# Mutational analysis of a minibinder against a MarR-type helix-turn-helix protein

The target was an HTH marR-type domain-containing protein with the sequence: MTDSSTPRRDTDRLASGLAACLPALHRALDRQVTARYPHPKPPEGQLALLRFVAQHEGATVREAAEALLMKPNNVSALVSQLTEQGDLERRQDSADKRVAHLHLTATARERVSEVRELETAFIRHALTALTEGQQGALGSALGALEALTRHLHPGVR

The starting design was a 91-residue minibinder with the sequence: MTPYEKLLKKKLRFLKKETDVFLFLENAAEDVKDALEETESPEKRKALEEADKLLDEAFDIAWAIENKGREYFDKYLAKLKAIEEAEGGGQ

Predicted complex (target, then binder):
């Protein structure tokens, strides 16, 4: 039975499905990486910040907080921890000493890359068990998922 | 405790801070900037301008601490390398 006259129900069903699916997918991937990564894995918050900076070298704490959906104070605490660990550095902006830019150390960049490679390998393997149509649907959805993420975080101001 | 671990503890003590001063200063600077743009009081404007200059000095101090910590870390790495070379030199 289908009720094509009720767009709100379709949106509600999709929202409910995503709310259930995304955490399950994340947990499944995280378990596989944890089982096979030969080093202690950083706490989730630290890893999230390291990944963000790896893709946005030179970002500020406020930019990271916005992107990670975290309070600036929590990101700042992570920066302090990672700086003490030798994983991050602050660098002064050449024009404005009130601006600090975040950068990964070489060691941290390697660690992030290793985790990302494991994640990609497990996803690649799992995709082989899907139908061609299912793989195509996931590929078509990537842009929409990126847009959804942006709208869940309203951005600046 | 190895000389390696002792040097690492010196680095940690030097770099350790209770609070991330950069976010604190950045927030304060933004609040002062916003207040300066909105104030209509000459007395309040003067006080805010003085606060802004003090913030500028505080940023200088924050960077001096940060850069000294990086310098200190590099110094410790150089010492560790020299210790490893001295211990390996008998090989």
């Amino acid at each position: 039975m289908t009720d094509s006259s009720t767009p709100r129900r379709d949106t509600d069903r999709l929202a409910s499905g995503l709310a259930a699916c995304l955490p399950a997918l994340h947990r499944a991937l995280d378990r596989q990486v944890t089982a096979r990564y030969p080093h202690p894995k950083p706490p989730e918050g630290q890893l999230a910040l390291l990944r963000f900076v790896a893709q946005h070298e030179g970002a500020t704490v406020r930019e990271a907080a916005e992107a990670l959906l975290m309070k600036p104070n929590n990101v700042s605490a992570l920066v302090s921890q990672l700086t003490e660990q030798g994983d991050l550095e602050r660098r002064q902006d050449s024009a404005d000493k009130r601006v600090a830019h975040l950068h990964l150390t070489a060691t941290a960049r390697e660690r992030v890359s290793e985790v990302r490679e494991l994640e990609t390998a497990f996803i690649r393997h799992a995709l082989t068990a899907l139908t061609e149509g299912q793989q195509g649907a996931l590929g078509s959805a990537l842009g929409a998922l990126e847009a959804l993420t942006r709208h869940l975080h309203p951005g600046v101001r | 405790m190895t000389p390696y671990e002792k040097l690492l503890k010196k680095k940690l003590r030097f770099l350790k801070k209770e609070t991330d001063v950069f976010l604190f200063l950045e927030n304060a600077a933004e609040d002062v900037k916003d207040a300066l743009e909105e104030t209509e009081s000459p007395e309040k404007r003067k006080a805010l301008e003085e606060a802004d200059k003090l913030l500028d000095e505080a940023f200088d101090i924050a960077w001096a601490i940060e850069n000294k910590g990086r310098e200190y870390f590099d110094k410790y790495l150089a010492k560790l390398k020299a210790i490893e070379e001295a211990e390996g030199g008998g090989q």

The site on the target comprised a helical surface around Asn73 and Ser76, strands bearing Arg90 and Ala100, and a basic loop containing Lys97 and Arg98. Helix 1 of the binder met the helical surface and Arg90. Helix 2 presented Asp52, Asp56, Phe59 and Asp60 to the loop and laid Trp63 across the strands.

Every structure and effect reported here was computed from a prediction of the interface, and none was measured. Each trial was built on and compared with the baseline, the best design up to that point. All mutations were in the binder.

## 1. Glu40→Thr

When Glu40→Thr was applied, binding was predicted to remain about the same. This loop position made no stable contact with the target as either glutamate or threonine, which probably explained why its charge was dispensable. The starting design remained the baseline.

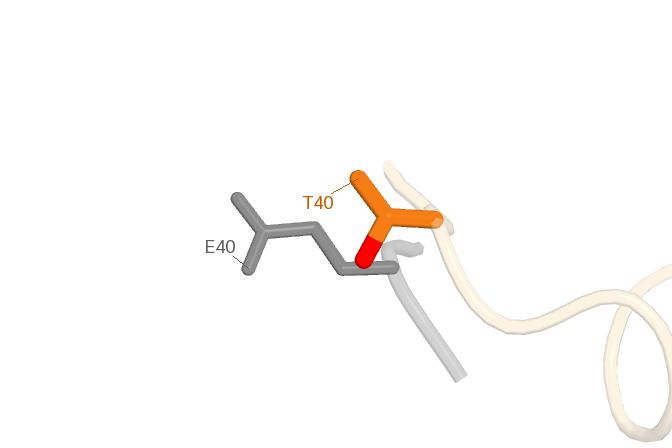
Glu40→Thr, with the old side chain in gray and the new in orange; target residues, otherwise blue, are too distant to appear. Each close-up shows one of several predicted models, with close polar atoms joined by dashes; the text goes by what most predictions agree on, which may be fewer bonds.

## 2. Arg70→Gln

Arg70→Gln left the design an about equally good binder in the prediction. The arginine, on helix 2, had hydrogen-bonded to the backbone of target Arg90, whereas glutamine only grazed target Glu89. That bond therefore appeared to contribute little, and the mutation was not retained.

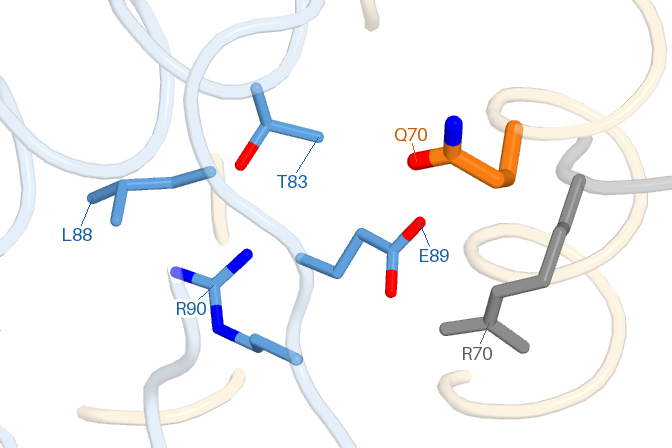
Arg70→Gln beside target Thr83, Leu88, Glu89 and Arg90.

## 3. Glu18→Met

Modelling indicated that Glu18→Met greatly strengthened the interface. The glutamate, on helix 1, had no stable target partner, and methionine only brushed target Arg90, so direct contact hardly explained the gain.

Elsewhere, binder Leu12 gained packing against target Gly86, and binder Lys16 gained packing and a hydrogen bond with target Ser80. On helix 2, Trp63 lost contact with target Arg90 and Arg91, and binder Arg70 lost its hydrogen bond. Exchanging a charge for a nonpolar side chain may have let helix 1 settle more favorably. This variant became the baseline.

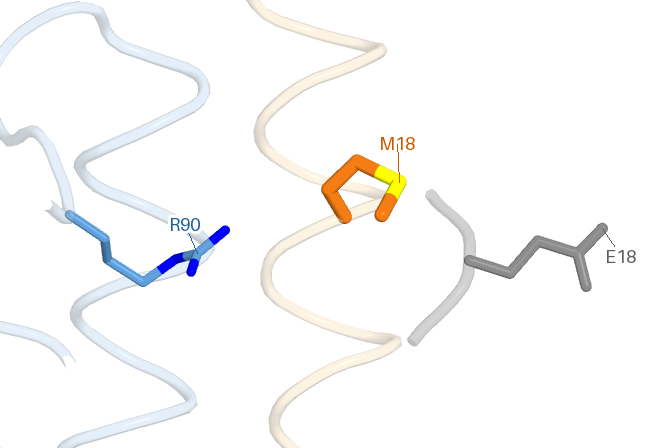
Glu18→Met near target Arg90, with the old binder superimposed on the new pose.

## 4. Phe22→Val/Asp56→Asn

Introduced together, Phe22→Val/Asp56→Asn were a major setback for predicted binding. Binder Phe22 had rested against target Arg90, while binder Asp56 had packed against target Lys97 and formed a salt bridge with Arg98. The variant could not be placed reliably on the target. Loss of the aromatic surface, the negative charge or both could have been responsible, and the pair was discarded.

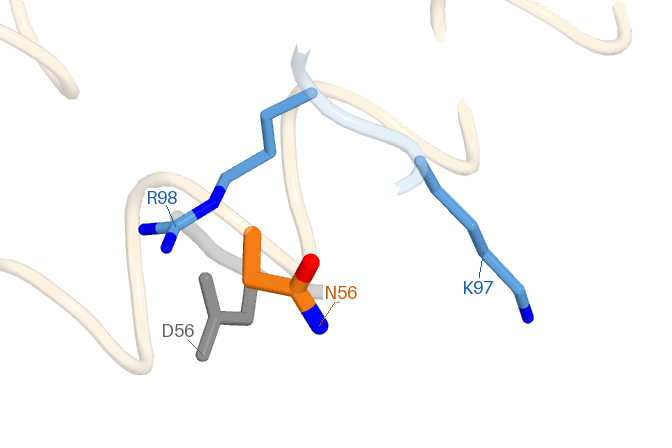
Asp56→Asn beside target Lys97 and Arg98.

## 5. Leu15→Val/Lys16→Asn

With Leu15→Val/Lys16→Asn applied to helix 1, binding was expected to weaken sharply. Leu15 had only skimmed target Thr83 and Arg90, and valine packed against Thr83. Asparagine preserved the lysine's hydrogen bond to target Ser80 and its contact with Glu84, but not its packing on Ser80.

Binder Leu12, Thr19 and Asp56 also lost packing against target Glu84, Val79 and Lys97, respectively. This suggested a general loosening, although the trial did not separate the two mutations. Neither was kept.

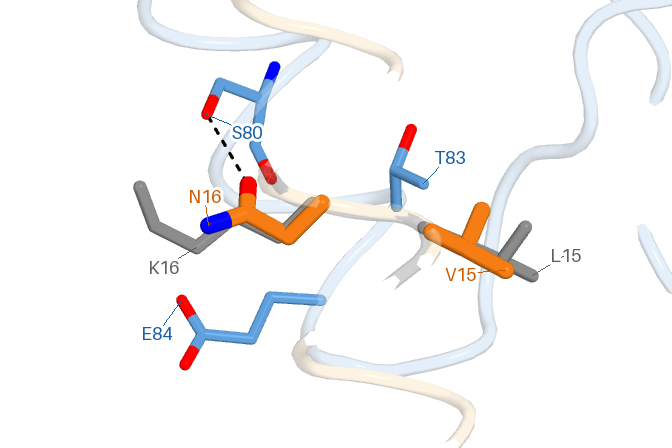
Leu15→Val/Lys16→Asn with target Ser80, Thr83 and Glu84.

## 6. Leu12→Phe/Leu23→Met

Leu12→Phe/Leu23→Met left predicted affinity essentially unchanged. Position 12 still lay against target Glu84 and Gly86, and position 23 against target Ser76. Both helix 1 replacements preserved hydrophobic character without reaching new partners, consistent with the neutral result. The baseline stood.

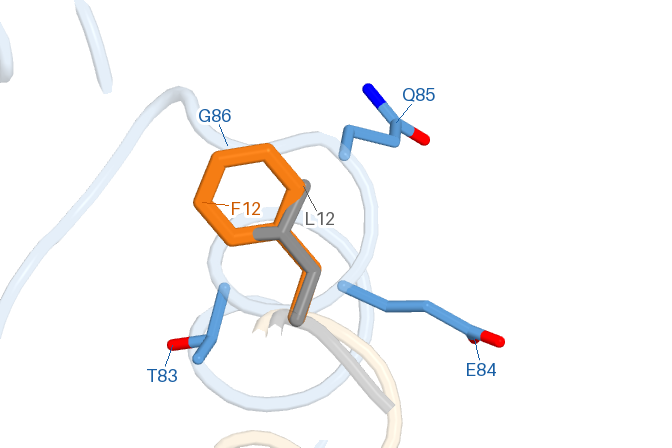
Leu12→Phe with target Thr83, Glu84, Gln85 and Gly86.

## 7. Leu55→Gln

According to the model, Leu55→Gln severely weakened the interface. The leucine had made only marginal contact with target Arg98, yet the variant had no reliable binding orientation. So slight a contact did not account for the loss; the leucine may instead have supported helix 2 through hydrophobic packing within the binder. The mutation was rejected.

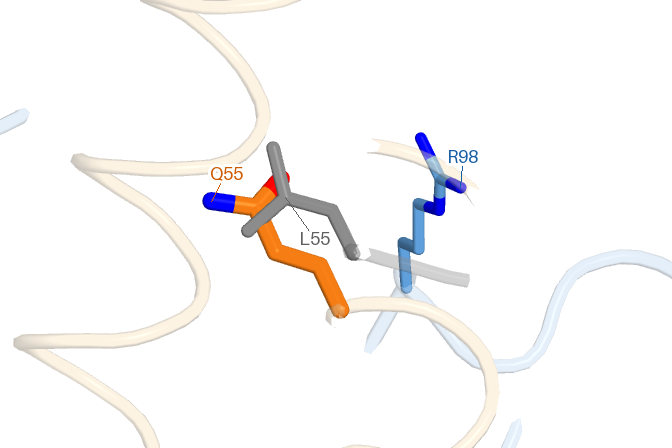
Leu55→Gln near target Arg98.

## 8. Lys16→Asn

Introduced alone, Lys16→Asn was a large setback for predicted binding. Asparagine still touched target Glu84 but lost both the hydrogen bond and the packing with Ser80. Binder Leu12 left target Glu84 and Gly86, and binder Thr19 left target Ser80. Binder Phe22 and Trp63 gained packing, while binder Arg70 approached the like charge of target Arg91.

Lysine's long, flexible chain thus seemed to help seat helix 1, and its replacement could have sufficed for the loss in trial 5. Lys16 was retained.

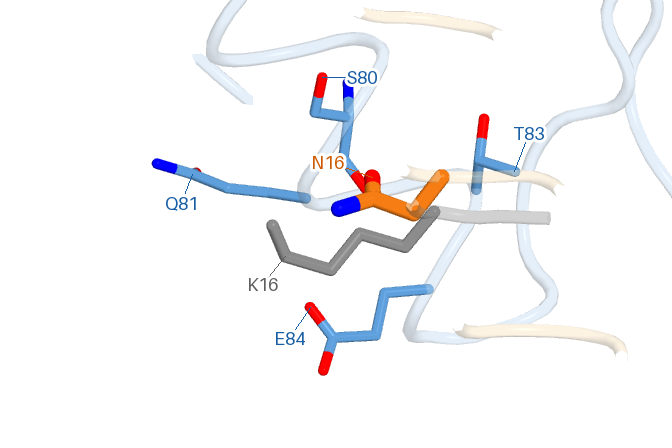
Lys16→Asn with target Ser80, Gln81, Thr83 and Glu84.

## 9. Leu12→Tyr/Met18→Gly

When Leu12→Tyr/Met18→Gly were applied, the modelled interface became much weaker. Tyrosine lost the leucine's packing against target Glu84 and Gly86, and glycine had no stable partner. Binder Lys16 disengaged from target Ser80 while binder Trp63 returned to target Arg90 and Arg91, largely reversing the rearrangement of trial 3. Glycine's poor helix propensity and tyrosine's polar hydroxyl were both plausible causes. Neither mutation was carried forward.

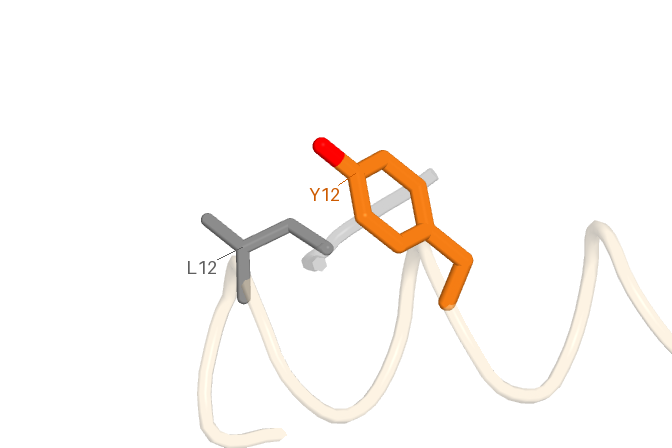
Leu12→Tyr, with the old binder superimposed on the new pose and no target residue near enough to be drawn.

## 10. Leu55→Pro

Leu55→Pro left the design a far weaker predicted binder. Proline, like leucine, only grazed target Arg98, so the contacts offered no explanation. Proline tends to disrupt helices, but the similar result with glutamine suggested a structural need for leucine's hydrophobic side chain as well. The baseline was unchanged.

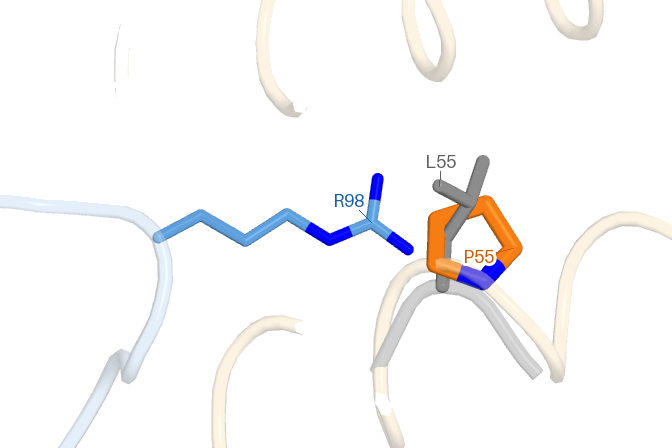
Leu55→Pro near target Arg98.

## 11. Lys16→Ala/Thr19→Glu

Modelling indicated that Lys16→Ala/Thr19→Glu weakened the interface. Alanine kept contact with target Glu84 and made a backbone hydrogen bond with Ser80, but no longer packed against that serine. Glutamate retained the threonine's packing on target Val79, Ser80 and Arg90, added Thr83, and replaced a hydrogen bond to Arg90 with a salt bridge.

Target Arg90 also exchanged a salt bridge with binder Glu66 for one with binder Glu26. The new charge pairs may have failed to offset removal of the lysine, although neither mutation was tested alone. The pair was not adopted.

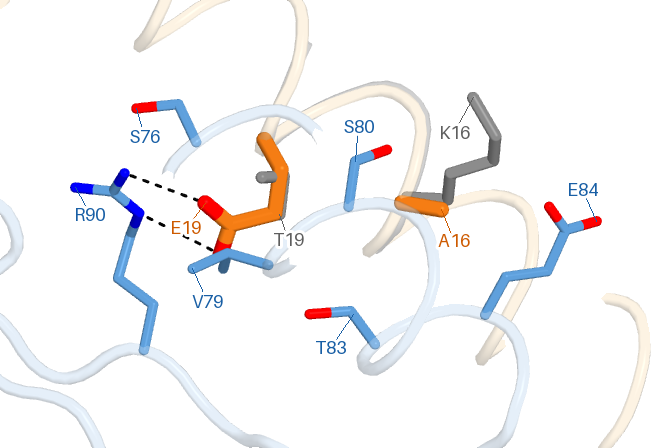
Lys16→Ala/Thr19→Glu with target Ser76, Val79, Ser80, Thr83, Glu84 and Arg90.

## 12. Leu23→Lys/Phe59→Asp

Introduced into the baseline, Leu23→Lys/Phe59→Asp were strongly detrimental to computed binding. Binder Leu23 had packed against target Ser76, and binder Phe59 against target Lys97 and Arg98; the variant yielded no dependable complex. Each mutation put a charge in place of a nonpolar surface, which probably sacrificed packing and raised the cost of excluding water. Both were discarded.

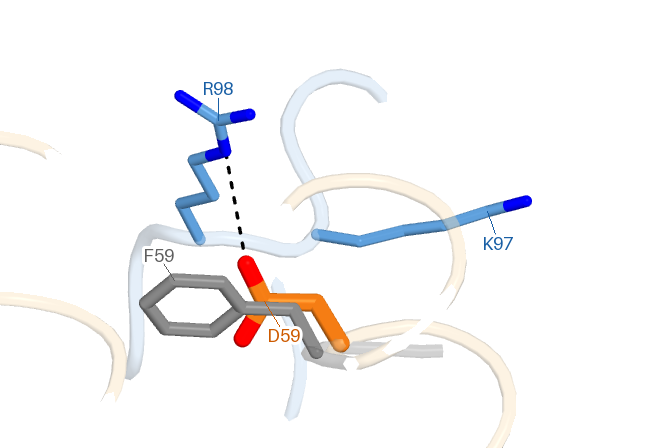
Phe59→Asp beside target Lys97 and Arg98.

## 13. Phe59→Asp/Asp60→Trp

With Phe59→Asp/Asp60→Trp applied to helix 2, binding was predicted to fall steeply. Binder Asp60 had formed a salt bridge with target Lys97, alongside the packing of binder Phe59. The new contacts could not be assigned because the variant's placement was uncertain. An acid and an aromatic ring were still present, in reverse order, suggesting that their position and fit mattered more than net charge. The baseline was kept.

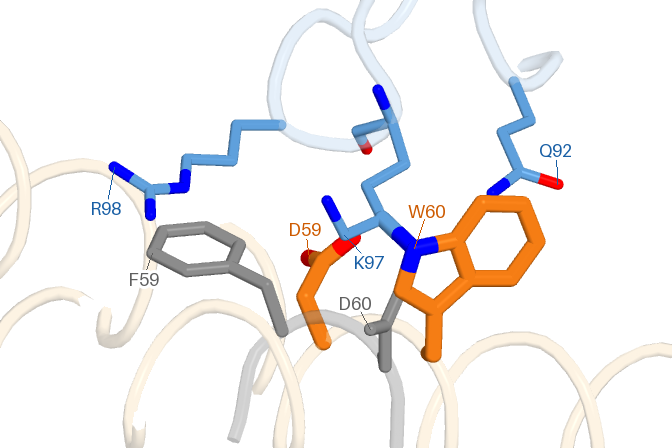
Phe59→Asp/Asp60→Trp with target Gln92, Lys97 and Arg98.

## 14. Leu23→Phe/Glu40→Thr

Leu23→Phe/Glu40→Thr made the design a stronger predicted binder. Where leucine had packed only against target Ser76, phenylalanine also reached Val61, Val79 and Arg90. The neighboring binder Phe22 gained contact with target Arg98, Val99 and Ala100, while binder Thr40 had no stable target partner.

Because Glu40→Thr alone had been neutral in the starting design, the ring was the likelier source of the gain. It apparently covered a partly hydrophobic surface that neither leucine nor methionine had spanned. Both mutations entered the baseline.

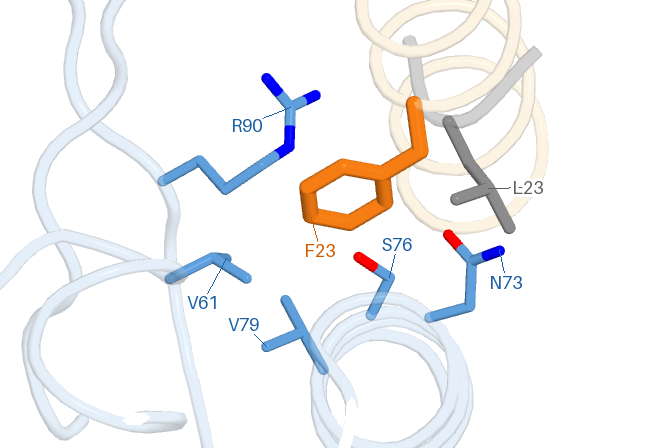
Leu23→Phe with target Val61, Asn73, Ser76, Val79 and Arg90.

## 15. Asp20→Phe

In the model, Asp20→Phe weakened the interface. The aspartate, on helix 1, had hydrogen-bonded to target Ser80, whereas phenylalanine merely packed against it. Binder Lys16 also lost its bond to that serine and replaced binder Arg13 as the salt-bridge partner of target Glu84. The serine hydroxyl appeared better served by polar partners than by added hydrophobic bulk, and Asp20 was retained.

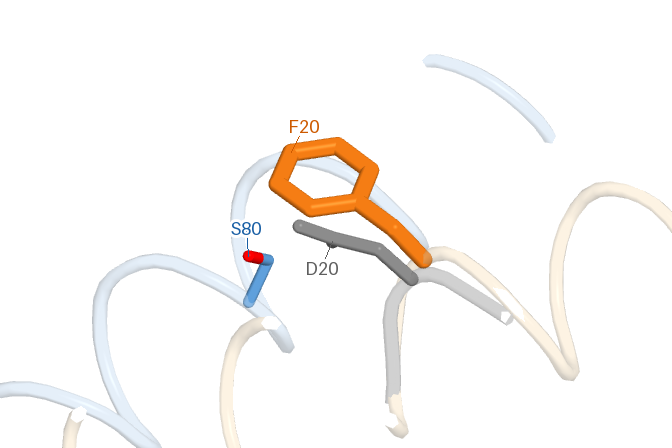
Asp20→Phe beside target Ser80.

## 16. Lys16→Thr/Thr19→Lys

Introduced into helix 1, Lys16→Thr/Thr19→Lys were a severe setback for predicted binding. Both original residues had packed against target Ser80, with binder Lys16 hydrogen-bonding to it and binder Thr19 to target Arg90. No trustworthy arrangement emerged for the variant. Threonine may have lacked the reach needed at position 16, and lysine at position 19 may have been repelled by the arginine. The exchange was rejected.

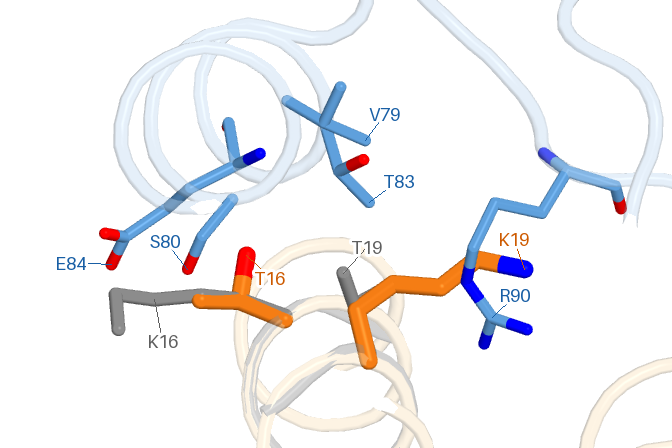
Lys16→Thr/Thr19→Lys, superimposed on the earlier design's pose, with target Val79, Ser80, Thr83, Glu84 and Arg90.

## The final design and the preferences of the target

The best design, from trial 14, carried Glu18→Met/Leu23→Phe/Glu40→Thr. Its interface was modelled with confidence, and it was predicted to bind far better than the starting design.

Its sequence was: MTPYEKLLKKKLRFLKKMTDVFFFLENAAEDVKDALEETTSPEKRKALEEADKLLDEAFDIAWAIENKGREYFDKYLAKLKAIEEAEGGGQ

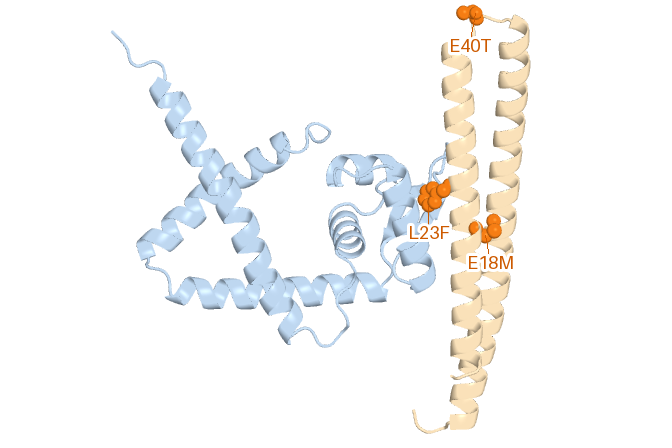
The final complex, with the target in pale blue, the binder in pale orange and the side chains that differ from the start as orange spheres.

On binder helix 1, the predictions favored aromatic rings at positions 22 and 23, both against target Arg90, with the latter extending to target Val61 and Val79. Around target Ser80 they favored hydrogen-bonding partners: the binder's long Lys16, small Thr19 and acidic Asp20. Methionine was strongly preferred to glutamate at position 18 despite little direct contact, and position 12 accommodated leucine or phenylalanine.

On helix 2, the favored design matched target Lys97 and Arg98 with the acids Asp52, Asp56 and Asp60 and the rings of Phe59 and Trp63, although their individual contributions were not isolated. Binder positions 40 and 70 tolerated the polar replacements tried.

The predictions argued against shortening binder Lys16, placing a hydrophobic ring at position 20, or replacing Leu55 with a polar or helix-breaking residue. On the less specific evidence of paired mutations, they also disfavored glycine at position 18, lysine at 19, a small residue at 22, a charge at 23 or 59, and removal of the acids facing the target's basic loop.